Biochemist: Which surface of the target, pirin from Fusobacterium necrophorum, does this antibody Fv cover? Here are the starting sequences.

Target: MKYQVEIKKEASKKFKKLDNSIKNILLSWIMKNLQNCSNPRAFGKALKGNLSDKWRYRVGDYRILVKIFTSNLNLSRLRSQDF

Starting Fv: VH: QVQLVESGGGLVQPGGSLRLSCAASGLTLSDYVINWVRQAPGKGLEWVSVIFYNGQTFYADSVKGRFTISRHNSKNTLYLEMNSLRPEDTAVYYCARDTDGNFFDMDVWGQGTTVTVSS VL: DIQLTQSPSSLSASVGDRVTITCQASQDVSDNINWYQQKPGKAPKLLIYDATSLQTGVPSRFSASGSGTDFTFTISSLQPEDIATYYCQHYSLRRNGPQTFGGGTKVEIK

Here is the predicted structure of the unmutated complex.
């Protein structure tokens, strides 16, 4: 089974505000590591207990938050680790 | 099993040029973010350059405009073209890949190749 | 640009001692700090990533803590094979992908 990434409205707004260089790097990471993946829990960390459907990935100084469904990863938030 | 091997180091005069190679075995370079890191004799580590999956590149200020990182996917080889070399570019040059699933966590390093810039 | 200041620049300790190394960033870097070990004549080895996370296969006597500007790396019980220079490293996508290393701390056995 392969998971499909869907970028939700709030996250999409954040991506549109990014510098194109950074946006393209983050999108390439999503395509490589999340789109069509077989195990979205192979890396990253749960936001709650280990079997949580809410998962977080660290990508440089950014955080990508998803909700895991049977065949979809709903990318709900993109956060920066601001100074 | 997973291995990076640098080559192409040597002695070169100031103002000269040199191309370093980093050959990979046991991994596909285009799946990873790859860096060049250098170390002058008796000194600490200095990051030089990075290339991302999508071909985007970044450079330390000390080498911008003089060095070019590139990747040849069919040869599974990373390159560093160095122009307008200066004595302060004298160092051991390492290639290093970032860990799978993250950036800047360099978990596989080559053994390095030595560049000496002197007259 | 971010500057990293490591302290001390060198130290000498006995087998079994607790060794502490600090890394101070010139600006808040959150938890975007890694630690590397470099033994003489060898390439660096990643020990700690994201300020506190131990890399797979690294002995549990190694640990690190900190956030913001002040970071600490600890060897709880120094072993002979821990003779090396240790480096902190900062990373960021937002500043043209820069990575900055600290000046290093050379650890020796008395």

Structural biologist: A helical face carrying I25, W29 and K32, and the neighboring stretch from R58 to R63. All structures here are modeled, so every effect on binding is a prediction. H: and L: mark the binder's heavy and light chains, numbered sequentially; target residues have no prefix.

Biochemist: H:D31 hydrogen-bonds to K32 through its backbone, L:S30 rests on Q81, and L:D31 forms salt bridges with R58 and R63. Is binding worse or better with H:D31Y, L:S30R and L:D31V?

Structural biologist: Better, as predicted, so this mutant becomes the current lead. H:Y31 keeps the bond and packs on K32, while L:R30 reaches F83 and the D82 backbone. L:V31 loses both salt bridges. Added packing may outweigh that, but no single change can take the credit.

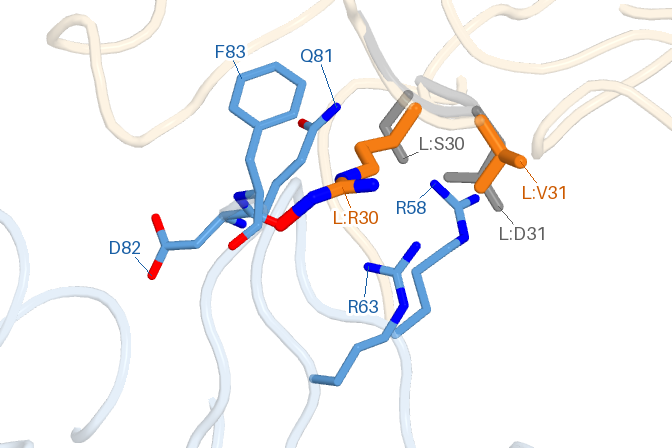
L:S30R and L:D31V near R58, R63 and Q81 to F83, with old side chains gray, new ones orange and target residues blue. Each close-up shows one of several predicted models, with close polar atoms joined by dashes; the text goes by what most predictions agree on, which may be fewer bonds.

Biochemist: H:Y53 lies against S28, W29 and K32, H:F58 against I25, and L:L93 against I22, I25, L26 and Y62. True or false: H:Y53F, H:F58D and L:L93F weaken binding.

Structural biologist: True, predicted binding is far weaker, and no reliable pose emerges. Charge beside I25 or extra bulk at L:93 could be responsible.

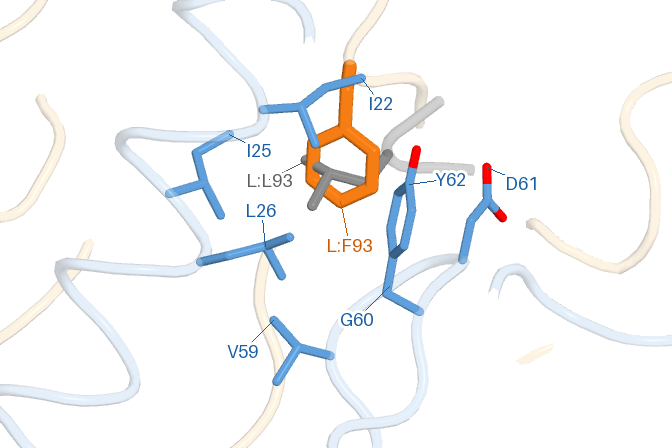
L:L93F with I22, I25, L26 and V59 to Y62.

Biochemist: With H:Y53 and L:L93 placed as before, and L:D28 touching F83, are H:Y53M, L:D28E and L:L93E a good idea or a bad one?

Structural biologist: Bad; expected affinity drops sharply, and the binder's placement is uncertain. Burying glutamate among hydrophobic residues is one plausible cause.

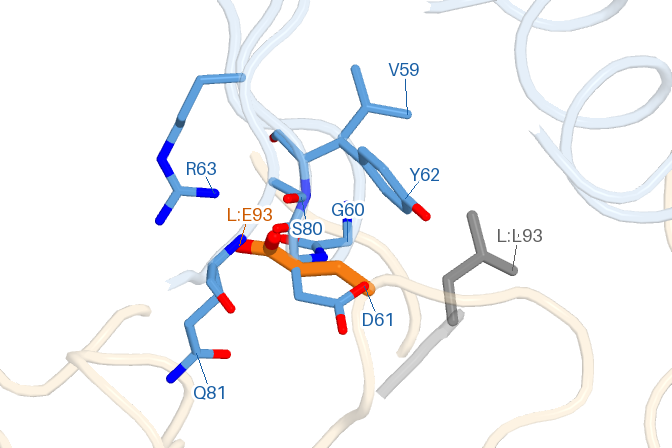
L:L93E, overlaid on the lead's pose, with V59 to R63, S80 and Q81.

Biochemist: H:F52 packs against I25. Assess whether H:F52L damages binding.

Structural biologist: It does, severely, in the prediction, leaving no dependable pose. Leucine is still hydrophobic, so the ring's size and flat shape probably matter.

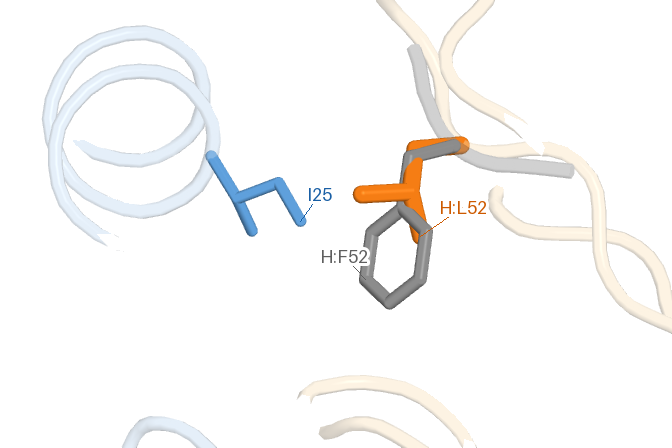
H:F52L, overlaid on the lead's pose, with I25.

Biochemist: What about H:Y53F alone, where the tyrosine covers S28, W29 and K32: worse or better?

Structural biologist: Worse, by the model. The ring keeps those partners, but contacts disappear elsewhere, including H:D100's salt bridge to K32. Losing the hydroxyl may subtly shift the fit in this background.

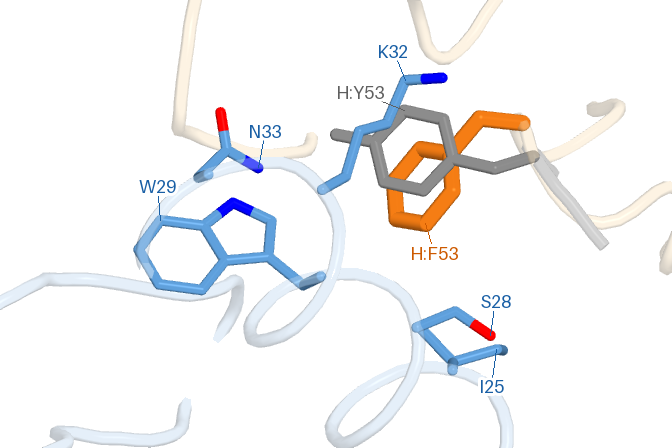
H:Y53F with I25, S28, W29, K32 and N33.

Biochemist: H:N54 grazes N24, I25 and S28, H:D100 pairs with K32, and H:F103 contacts I25, W29, V59 and G60. True or false: H:N54R, H:D100S and H:F103Y weaken binding.

Structural biologist: True, computed binding is much weaker, with no trustworthy complex. The mutant removes a salt bridge and brings a hydroxyl to a hydrophobic patch, though I can't apportion blame.

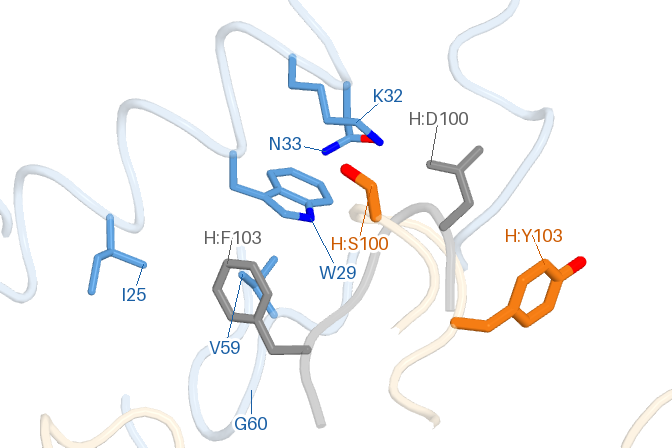
H:F103Y and H:D100S, overlaid on the lead's pose, with I25, W29, K32, N33, V59 and G60.

Biochemist: L:L93 nestles among I22, I25, L26 and Y62, its backbone bonded to D61. L:L93I: good idea or bad?

Structural biologist: Bad; predicted binding plunges and the pose becomes unreliable. Isoleucine has the same size but branches nearer the backbone, suggesting this site demands leucine's shape.

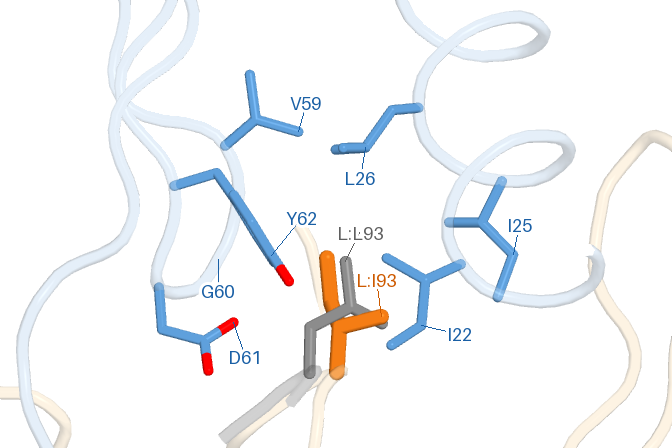
L:L93I with I22, I25, L26 and V59 to Y62.

Biochemist: L:R94 bonds through its backbone to D61, touches Y62, S80 and Q81, and forms a salt bridge with D82. Assess whether L:R94S damages binding.

Structural biologist: It doesn't; modeled binding improves, making this the current lead. Serine keeps the backbone bond and Y62 contact and adds a hydrogen bond to D61, while L:R95 takes over D82. A short polar side chain seems to suit D61.

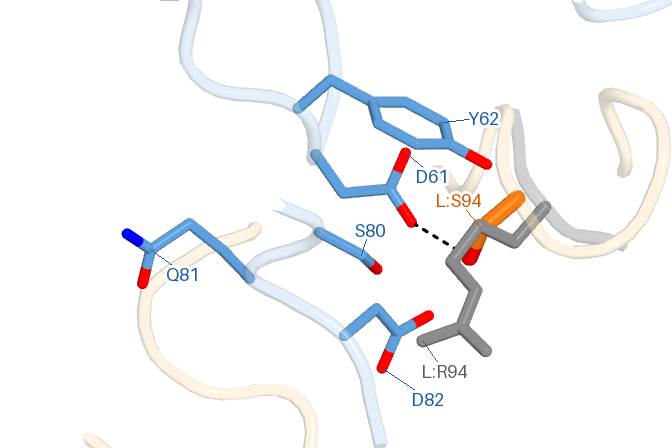
L:R94S with D61, Y62 and S80 to D82.

Biochemist: L:V29 has no steady contact with the target. Worse or better with L:V29N?

Structural biologist: Predicted to be far worse, without a credible pose. Contacts don't explain it; the valine may support its loop from within.

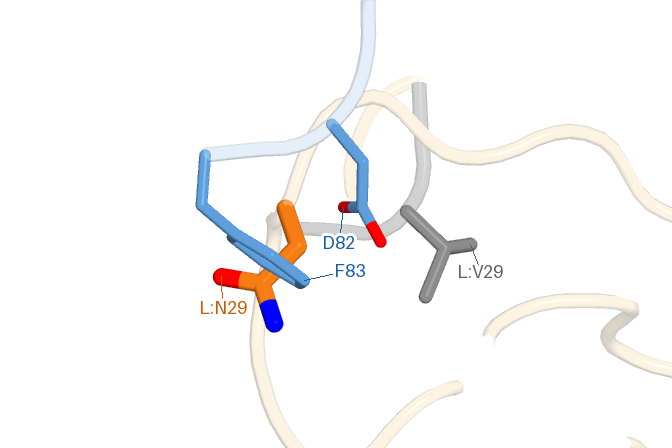
L:V29N, overlaid on the lead's pose, with D82 and F83.

Biochemist: H:Y53 still covers S28, W29 and K32, H:F103 touches I25, W29 and V59, and L:P98 makes no lasting contact. True or false: H:Y53F, H:F103P and L:P98R weaken binding.

Structural biologist: False; computed binding barely shifts, and the current lead stays. H:F53 keeps its partners, H:P103 retains only V59, and L:R98 makes no lasting contact either. The large ring at H:103 appears dispensable in this combination.

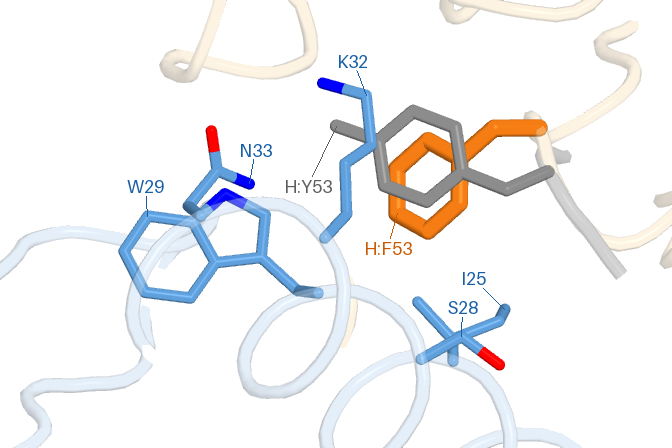
H:Y53F with I25, S28, W29, K32 and N33.

Biochemist: From the same lead, take H:Y53F and L:P98R with L:V31D, where valine only brushes R63. Good idea or bad?

Structural biologist: Good; expected affinity rises, and this becomes the current lead. L:D31 restores the salt bridges to R58 and R63, while contacts at the other two positions are unchanged. Matching those arginines with an acid plausibly helps, though that change isn't isolated.

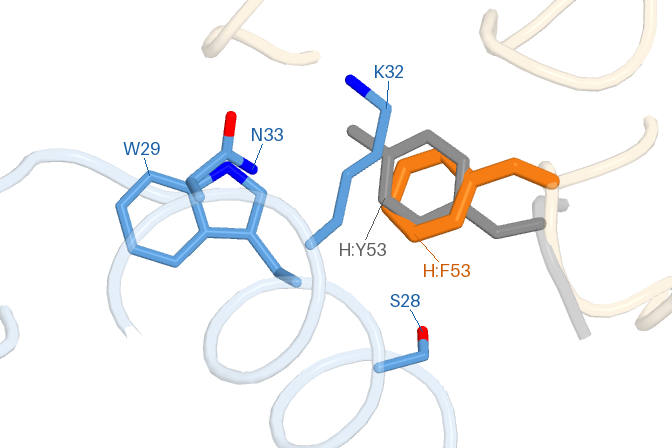
H:Y53F with S28, W29, K32 and N33.

Biochemist: H:G101's backbone bonds to W29, L:D50 pairs with R58, and L:R95 skims Q81. Assess whether H:G101N, L:D50Y and L:R95S damage binding.

Structural biologist: They do; predicted binding suffers badly, and no convincing pose remains. Losing the acid beside R58, or crowding the glycine's position, could explain it.

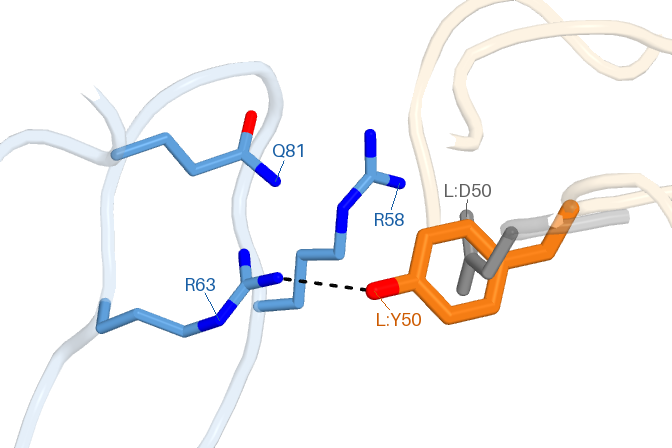
L:D50Y with R58, R63 and Q81.

Biochemist: H:D100 forms a salt bridge with K32. Worse or better with H:D100G?

Structural biologist: Worse, in the model. Glycine hardly reaches K32 or N33, and H:F53 and H:N54 lose some packing. Apparently nothing here makes up for the missing charge pair.

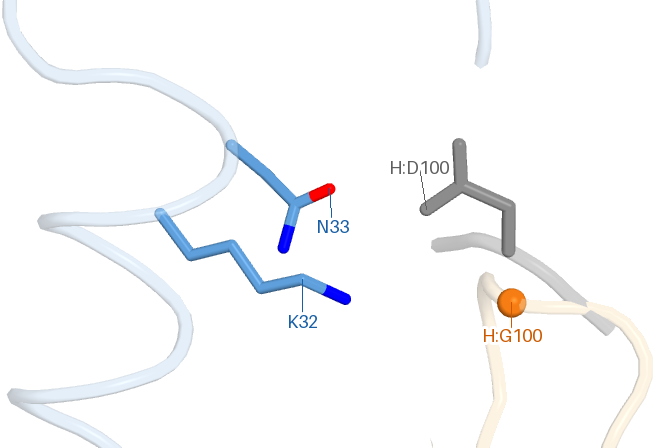
H:D100G with K32 and N33.

Biochemist: H:V33 has no consistent target contact. True or false: H:V33A weakens binding.

Structural biologist: True, it is predicted to weaken. Alanine makes no steady contact either. H:F103 loses G60 while the light chain gains bonds to D82, so the cause is unclear and probably indirect.

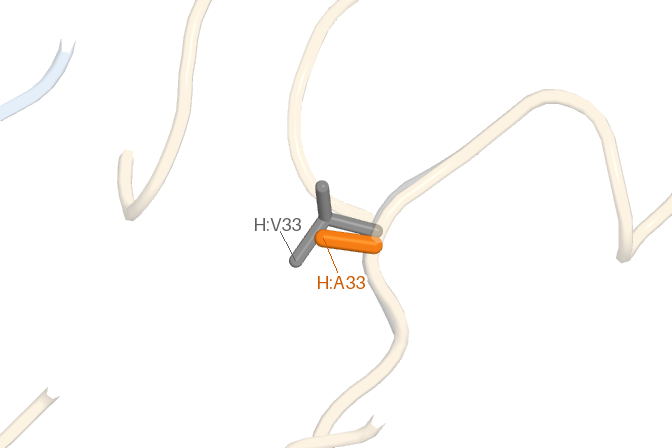
H:V33A, with no target residue close enough to draw.

Biochemist: In the current lead, H:V33 is off the interface, H:D100 pairs with K32, and H:F103 touches I25, W29, V59 and G60. H:V33A, H:D100G and H:F103P together: good idea or bad?

Structural biologist: Good; predicted affinity rises, giving a new lead, although two of these changes hurt singly. H:G100 bonds to K32 through its backbone, and H:P103 touches only V59. H:F53 and H:N54 gain I25, and H:N102 bonds to G60's backbone. Perhaps the smaller residues together let the loops settle closer.

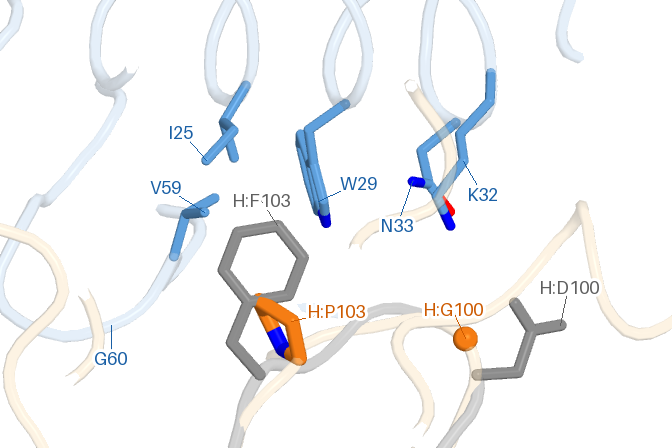
H:F103P and H:D100G with I25, W29, K32, N33, V59 and G60.

Biochemist: Which design comes out best overall?

Structural biologist: That one, with a confidently modeled interface and far better predicted binding than the start. It carries H:D31Y, H:V33A, H:Y53F, H:D100G, H:F103P, L:S30R, L:R94S and L:P98R.

Final Fv: VH: QVQLVESGGGLVQPGGSLRLSCAASGLTLSYYAINWVRQAPGKGLEWVSVIFFNGQTFYADSVKGRFTISRHNSKNTLYLEMNSLRPEDTAVYYCARDTGGNPFDMDVWGQGTTVTVSS VL: DIQLTQSPSSLSASVGDRVTITCQASQDVRDNINWYQQKPGKAPKLLIYDATSLQTGVPSRFSASGSGTDFTFTISSLQPEDIATYYCQHYSLSRNGRQTFGGGTKVEIK

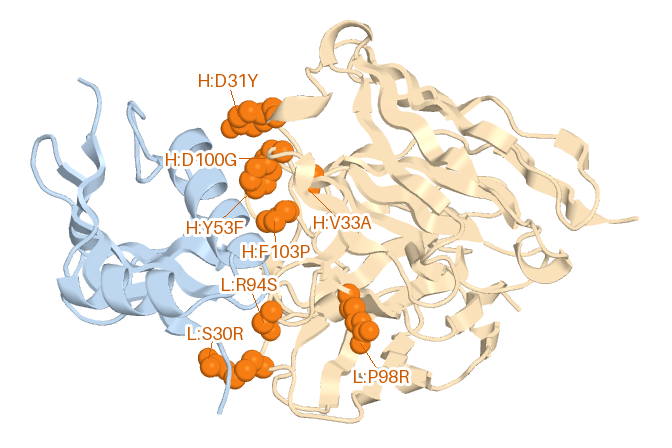
The final complex, with the target pale blue, the binder pale orange and side chains that differ from the start as orange spheres.

Biochemist: So what does this target want from a binder?

Structural biologist: The predictions favor aromatic rings along its helical face: H:F52 and H:F58 on I25, H:F53 across I25, S28, W29 and K32, and H:Y31 on K32. They favor leucine at L:93 among I22, I25, L26 and Y62, and a small polar residue at L:94 for D61. The best design also sets acids at L:31 and L:50 against R58, R63 and K45, and L:R30 against Q81 and F83.

Glycines at H:100 and H:101 offer backbone bonds to K32 and W29, but giving up H:D100 is favored only alongside H:V33A and H:F103P. Avoid leucine at H:52, even an isomer swap at L:93, and asparagine at L:29. Acids facing the hydrophobic patch also look unfavorable, though they appear only among other changes.